A site that combines flexible loop, exposed backbone and hydrophobic side chains poses a double problem: a binder must cover the nonpolar surface while replacing the hydrogen bonds that polar groups would otherwise make to water. Here an antibody Fv faced such a site on a chorismate–pyruvate lyase family protein from an unclassified Catenovulum.

Target sequence: MHRFFPIGEQAHWLNSLTVKPEILQWLFDPMSLTAKLKTISSQFKLQVLGEAWVNPEDCNSLNFNEPTLIREVLLFCQNKPWVYAHTQVPRSTIEAGNQSLQNLGEQPLGEYIFKLPGLERCDIEVAEFTAQSKVFELAKTLFNGELPNILYGRRSVFKLQQFPFTVTEVFLADCQFYYE

Starting Fv: VH: QVQLPESGPRLVKPSETLSLTCSVSGESISTSSSYWTWIRQHPGKGLEWIGNIFHGGSTNYSPSLKTRLTISIDTSKNQFYLRLNSATAADTAVYYCARVGLTPVSSFWYVYVMDVWGQGTTVTVSS VL: DIVMTQSPLSLPVTPGEPASISCRSSQSVLDILGFNNLDWYLQKPGQSPQLLIYLASNRASGVPDRFSGSGSGTYFTLKISRVEAEDVGVYYCMQDTQNTVTFGQGTKVEIK

Structures and outcomes were computed rather than measured, each effect coming from a comparison of predicted interfaces. Numbering ran sequentially along each chain, without an antibody scheme.

Initially, heavy-chain CDR-H3 lay against the target's N-terminal loop and the helix bearing K134, E137 and L138. CDR-H1 and CDR-H2 met target W53, while the light chain touched target M1, R3, F4 and L142. Each variant was made from the best design so far, called the template.

## Variant 1

Heavy-chain F54Y+H55S+Y112R changed three aromatic residues. F54 had grazed target A52 and E51, H55 had rested on target W53, and Y112 had hydrogen-bonded to target R3 and the E51 backbone. The variant ranked worse and was dropped. Y54 bonded to the target W53 backbone and R112 to the target's N-terminal loop, but heavy-chain Y110 lost its backbone bond to target F5. That loss may have outweighed the gains.

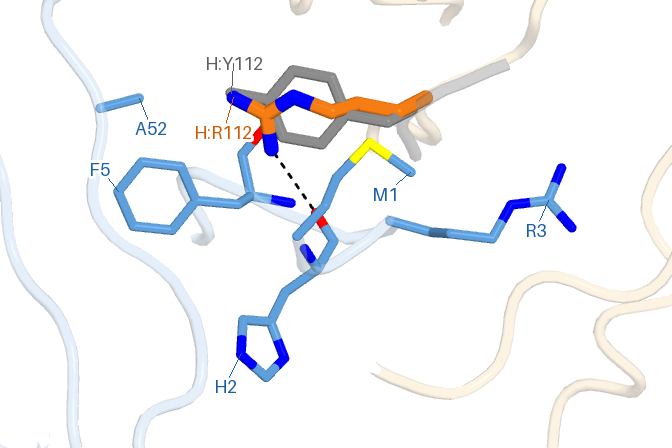
Heavy-chain Y112R, with the old side chain (gray) overlaid on the pose of the new (orange), beside target M1, H2, R3 and F5 (blue). These views use one predicted model apiece and draw its polar contacts as dashes; the text counts only contacts that most of the models share.

## Variant 2

Heavy-chain S33Y replaced a serine hydrogen-bonded to the target W53 backbone. By the model, this variant was far less likely to bind. It could not be placed reliably, perhaps because the ring was too bulky to sit against the strand.

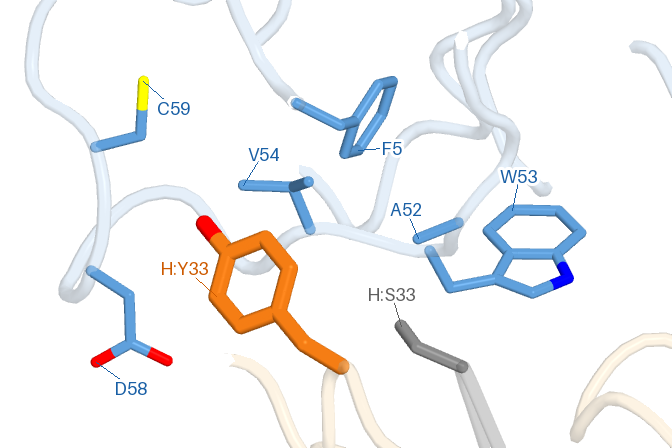
Heavy-chain S33Y near target A52, W53, V54 and D58.

## Variant 3

Heavy-chain Y110I altered a residue whose backbone paired with that of target F5. It came out ahead in the prediction and became the template. I110 only brushed target F4 and F5. Heavy-chain Y112 gained packing against target F4 but lost its backbone pairing with target R3, and other F4 contacts disappeared. These changes did not explain the improvement.

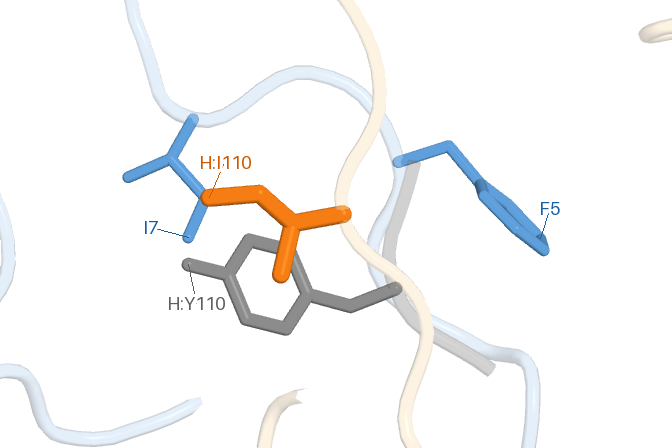
Heavy-chain Y110I beside target F5 and I7.

## Variant 4

Heavy-chain T31L+S33N+Y112R followed. In the new template, T31 had hydrogen-bonded to target N55, S33 to target N55 and D58, and Y112 had lain against target M1, F4 and A52. The variant ranked better and was carried forward. In a shifted pose, L31 packed against target W53 and R91, N33 bonded to the target W53 backbone, and R112 to the target E51 backbone. Heavy-chain H55 and G56 gained bonds to target W53 and N103, respectively. A closer fit around this strand probably helped, although no single mutation could be credited.

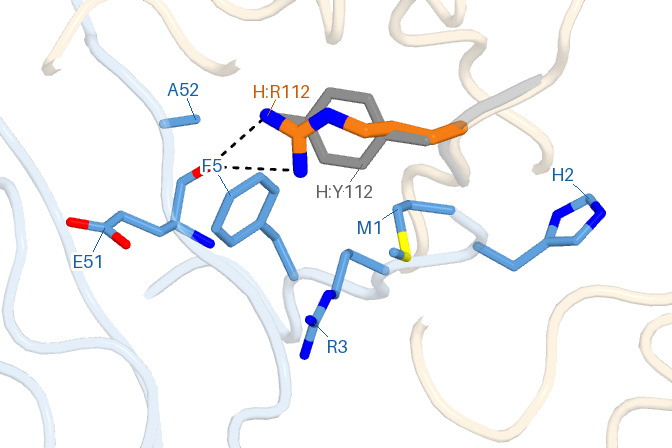
Heavy-chain Y112R near target R3, E51 and A52, with the old binder overlaid on the new pose.

## Variant 5

Heavy-chain V105L lengthened a residue with no persistent target contact. The ranking was essentially unchanged, and the template stayed. Leucine found no stable partner either, presumably leaving its extra carbon unused.

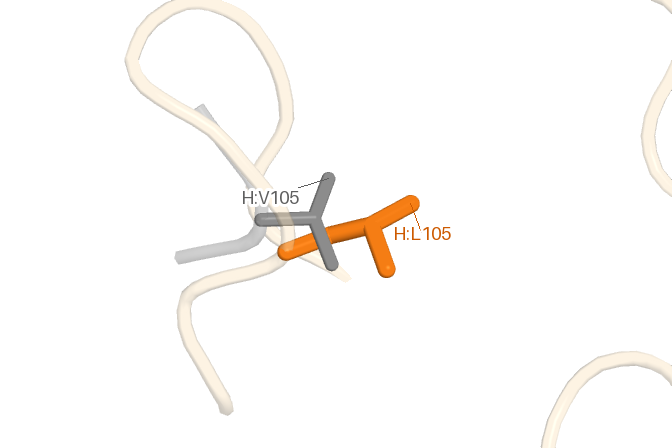
Heavy-chain V105L, with no target residue near enough to draw.

## Variant 6

Heavy-chain N33F removed an asparagine that packed against target A52 and W53 and bonded to the W53 backbone. A much weaker binder was expected. No dependable pose emerged; as with tyrosine, a large ring probably fitted poorly, and this one offered no hydrogen-bonding group.

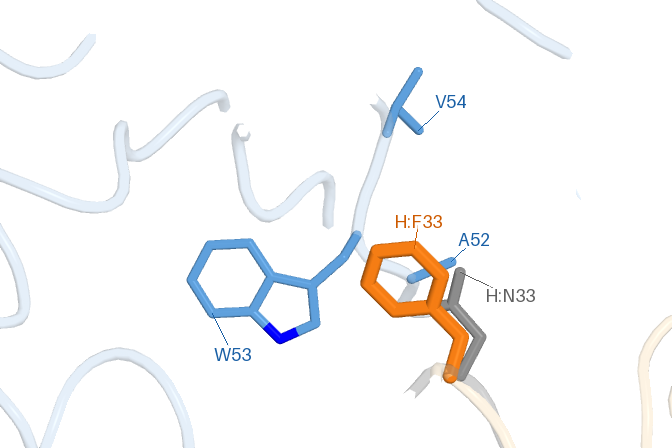
Heavy-chain N33F, overlaid on the template's pose, beside target A52, W53 and V54.

## Variant 7

Heavy-chain N33V exchanged the same contact with target A52 and W53 for a compact, branched side chain. It fell far behind in the prediction, and its placement was uncertain. Because valine is small, the result suggested that shape or polarity mattered as well as size.

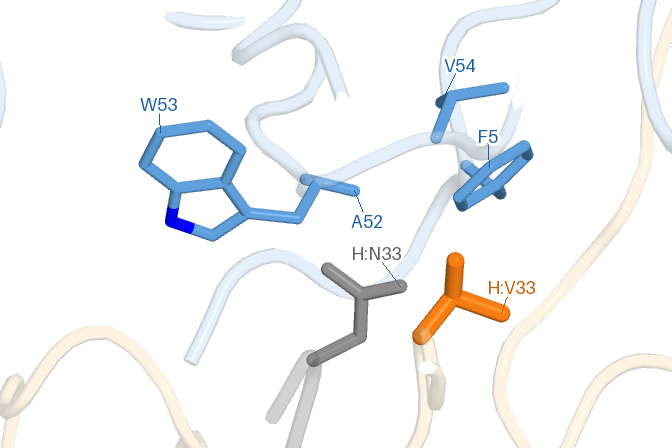
Heavy-chain N33V near target F5, A52, W53 and V54.

## Variant 8

In heavy-chain H55S+P104K, the histidine had both packed against and hydrogen-bonded to target W53, whereas the proline had made no lasting contact. The pair was more likely to bind, by the model, and became the template. S55 kept a hydrogen bond to target W53, and K104 remained unengaged. The ring therefore seemed dispensable, but the contacts did not reveal which mutation helped.

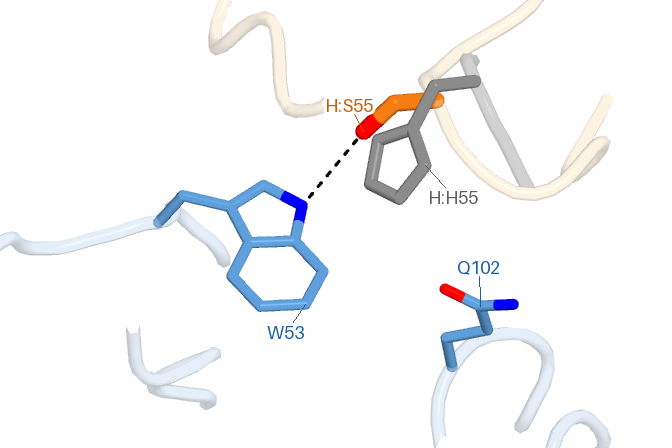
Heavy-chain H55S beside target W53 and Q102.

## Variant 9

Heavy-chain N33S restored the starting residue in place of the asparagine holding target A52 and W53. The reversion ranked far worse. Serine scarcely reached target W53, and new packing between light-chain D96 and target R3 did not compensate. Although serine had bonded to the strand in the starting design, it was apparently too short in this setting.

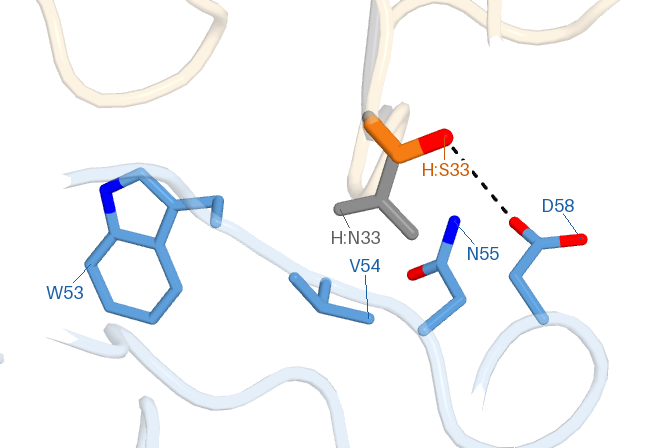
Heavy-chain N33S near target W53, N55 and D58, with the old binder overlaid on the new pose.

## Variant 10

Heavy-chain L31F+N33E changed the leucine lying on target W53 and R91 and the asparagine bonded to the W53 backbone. The prediction put this variant far behind. F31 retained both partners, but E33 lost the bond and sat against target F5, close to target D58. Repulsion between the carboxylates was a plausible cause, though neither mutation was tested alone.

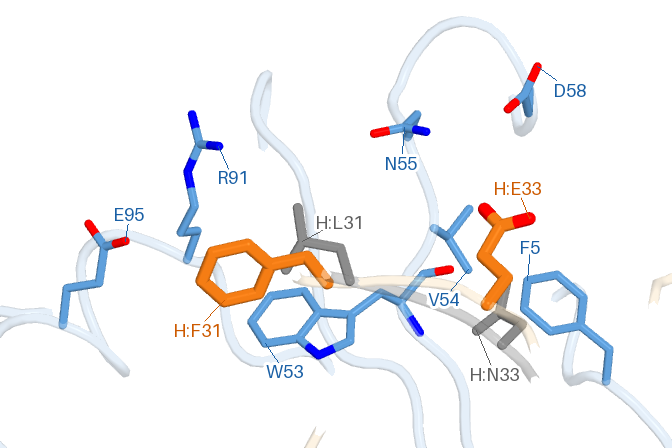
Heavy-chain L31F+N33E among target F5, W53, D58 and R91.

## Variant 11

Heavy-chain W109F+R112L replaced a tryptophan resting on target F5 and L138 and an arginine bonded to the target E51 backbone. Binding became far less likely, by the model, which settled on no reliable arrangement. A smaller aromatic surface, the loss of a side-chain hydrogen-bond donor, or both could have been responsible.

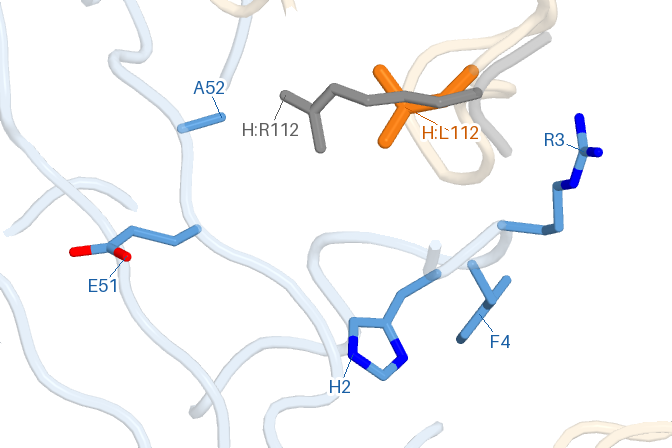
Heavy-chain R112L near target R3, F4, E51 and A52.

## Variant 12

Light-chain T100D introduced a charge where threonine had lacked a consistent target partner. The variant came out level with the template and was not kept. Aspartate also stayed out of steady contact, which probably explained the indifference.

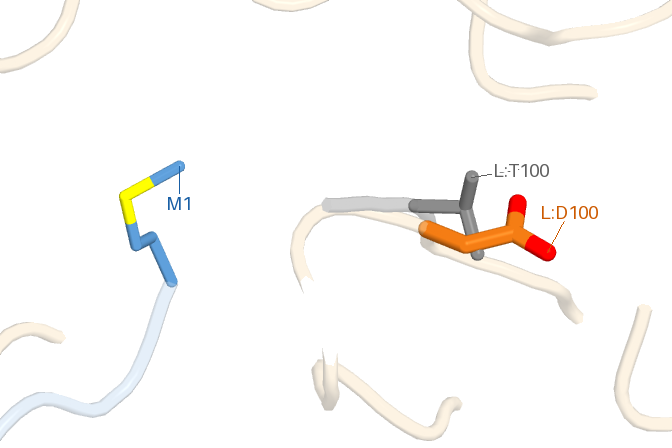
Light-chain T100D with target M1.

## Variant 13

Heavy-chain W109Y + light-chain I32F altered two hydrophobic contacts: W109 with target F5 and L138, and I32 with target F76, P81 and L142. The combination was expected to be a far weaker binder. Y109 kept target F5 and bonded to T141 but left L138. F32 traded target P81 for Q47, and light-chain L33 lost target L49. The new polar bond may have been poor compensation for disturbed nonpolar packing.

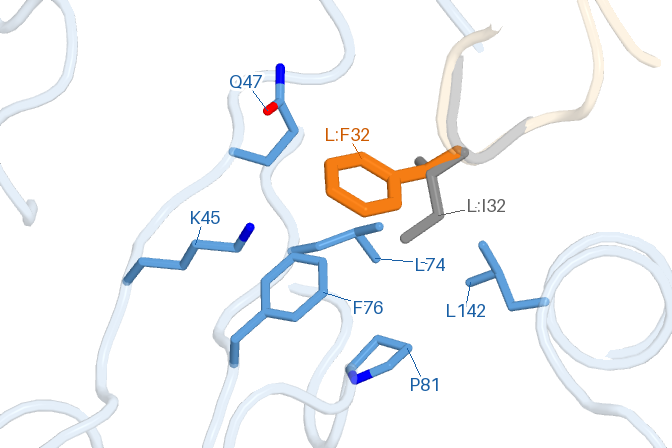
Light-chain I32F among target Q47, F76, P81 and L142.

## Variant 14

Heavy-chain L102I + light-chain T100D changed a leucine touching target F4 and the unengaged threonine. The ranking hardly moved, so the template was retained. I102 lay against target F5 instead, D100 found no steady partner, and heavy-chain F54 gained contact with target W53. One aliphatic–aromatic contact seemingly substituted for another.

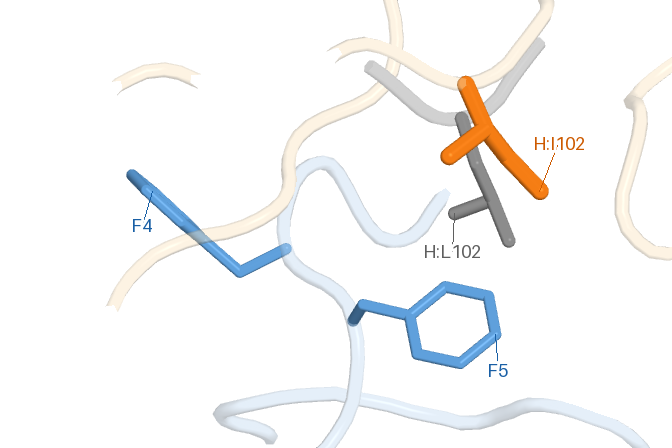
Heavy-chain L102I beside target F4 and F5.

## Variant 15

Heavy-chain L31V shortened the side chain packed against target W53 and R91. This variant ranked worse. Valine made only glancing contact with either, suggesting that leucine's reach was needed to cover the indole and the neighbouring arginine.

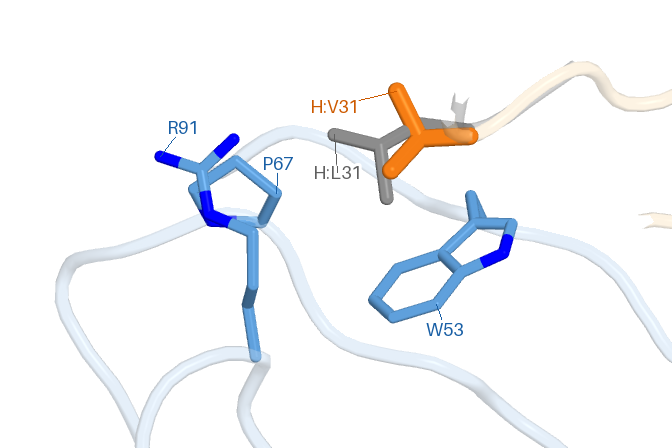
Heavy-chain L31V near target W53, P67 and R91.

## Variant 16

Heavy-chain S58L + light-chain I32V replaced a serine whose backbone bonded to target N103 and the isoleucine on target F76, P81 and L142. Predicted binding was about the same, and neither mutation was carried forward. L58 met target G105 in place of the N103 bond, while V32 kept only target L142. Either the lost contacts mattered little or the new packing offset them.

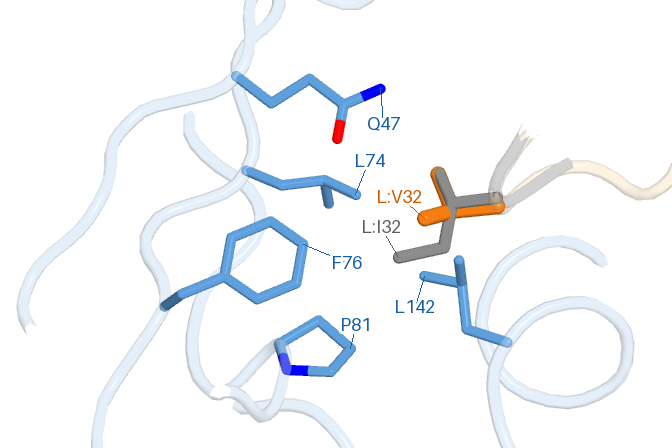
Light-chain I32V near target F76, P81 and L142.

## Variant 17

Heavy-chain L31R+G56P was combined with light-chain D31K. L31 had covered target W53 and R91, the G56 backbone had bonded to target N103, and D31 had formed a salt bridge with target R3. The variant came out behind in the prediction. Heavy-chain R31 paired with target E57, but P56 lost the N103 bond and light-chain K31 lost the bridge. Heavy-chain N33 packing and the S55 bond at target W53 also vanished. Together these losses probably outweighed the new ion pair.

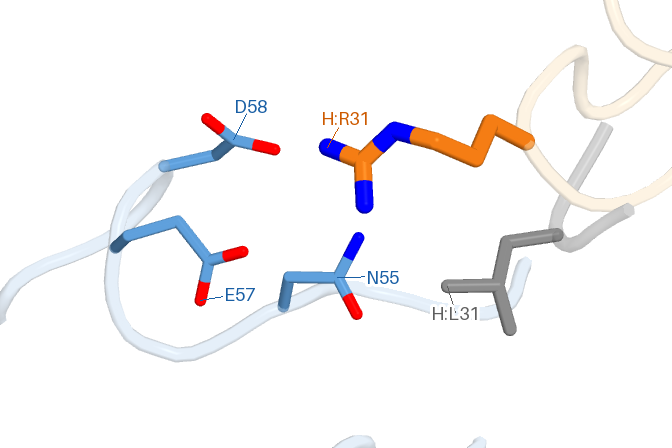
Heavy-chain L31R near target N55, E57 and D58, with the old binder overlaid on the new pose.

## The resulting design

Variant 8 was the best overall, carrying heavy-chain T31L+S33N+H55S+P104K+Y110I+Y112R and an unchanged light chain. It ranked far better than the start, and its interface was predicted with confidence.

Final Fv: VH: QVQLPESGPRLVKPSETLSLTCSVSGESISLSNSYWTWIRQHPGKGLEWIGNIFSGGSTNYSPSLKTRLTISIDTSKNQFYLRLNSATAADTAVYYCARVGLTKVSSFWIVRVMDVWGQGTTVTVSS VL: DIVMTQSPLSLPVTPGEPASISCRSSQSVLDILGFNNLDWYLQKPGQSPQLLIYLASNRASGVPDRFSGSGSGTYFTLKISRVEAEDVGVYYCMQDTQNTVTFGQGTKVEIK

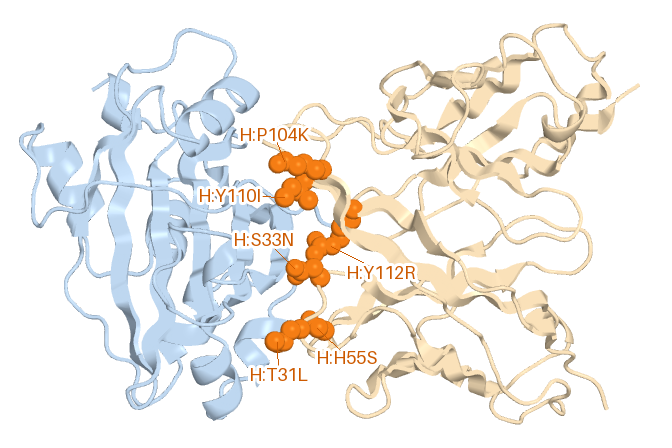
The final complex, with the target pale blue, the binder pale orange and side chains differing from the start as orange spheres.

The predictions favored a close fit around target W53. Heavy-chain 31 did best with a nonpolar side chain of leucine's reach, and heavy-chain 33 with asparagine, which combined packing with a bond to the target backbone. A small hydrogen-bonding residue sufficed at heavy-chain 55, while heavy-chain R112 reached the target E51 backbone.

Elsewhere, the preferred design placed heavy-chain L102 and I110 on target F4, heavy-chain W109 on target F5 and L138, and heavy-chain F108 on target K134 and E137. Aliphatic light-chain I32 and L33 covered target F76, L142 and L49, and acidic light-chain D31 paired with target R3. Most of these roles were not tested separately.

The predictions argued most clearly against aromatic, β-branched or shorter replacements for heavy-chain N33, and against shortening heavy-chain L31. On evidence from combined mutations only, they also disfavored an acid near target D58, smaller rings at heavy-chain 109, leucine at heavy-chain 112, an aromatic at light-chain 32 and charge reversal at light-chain 31.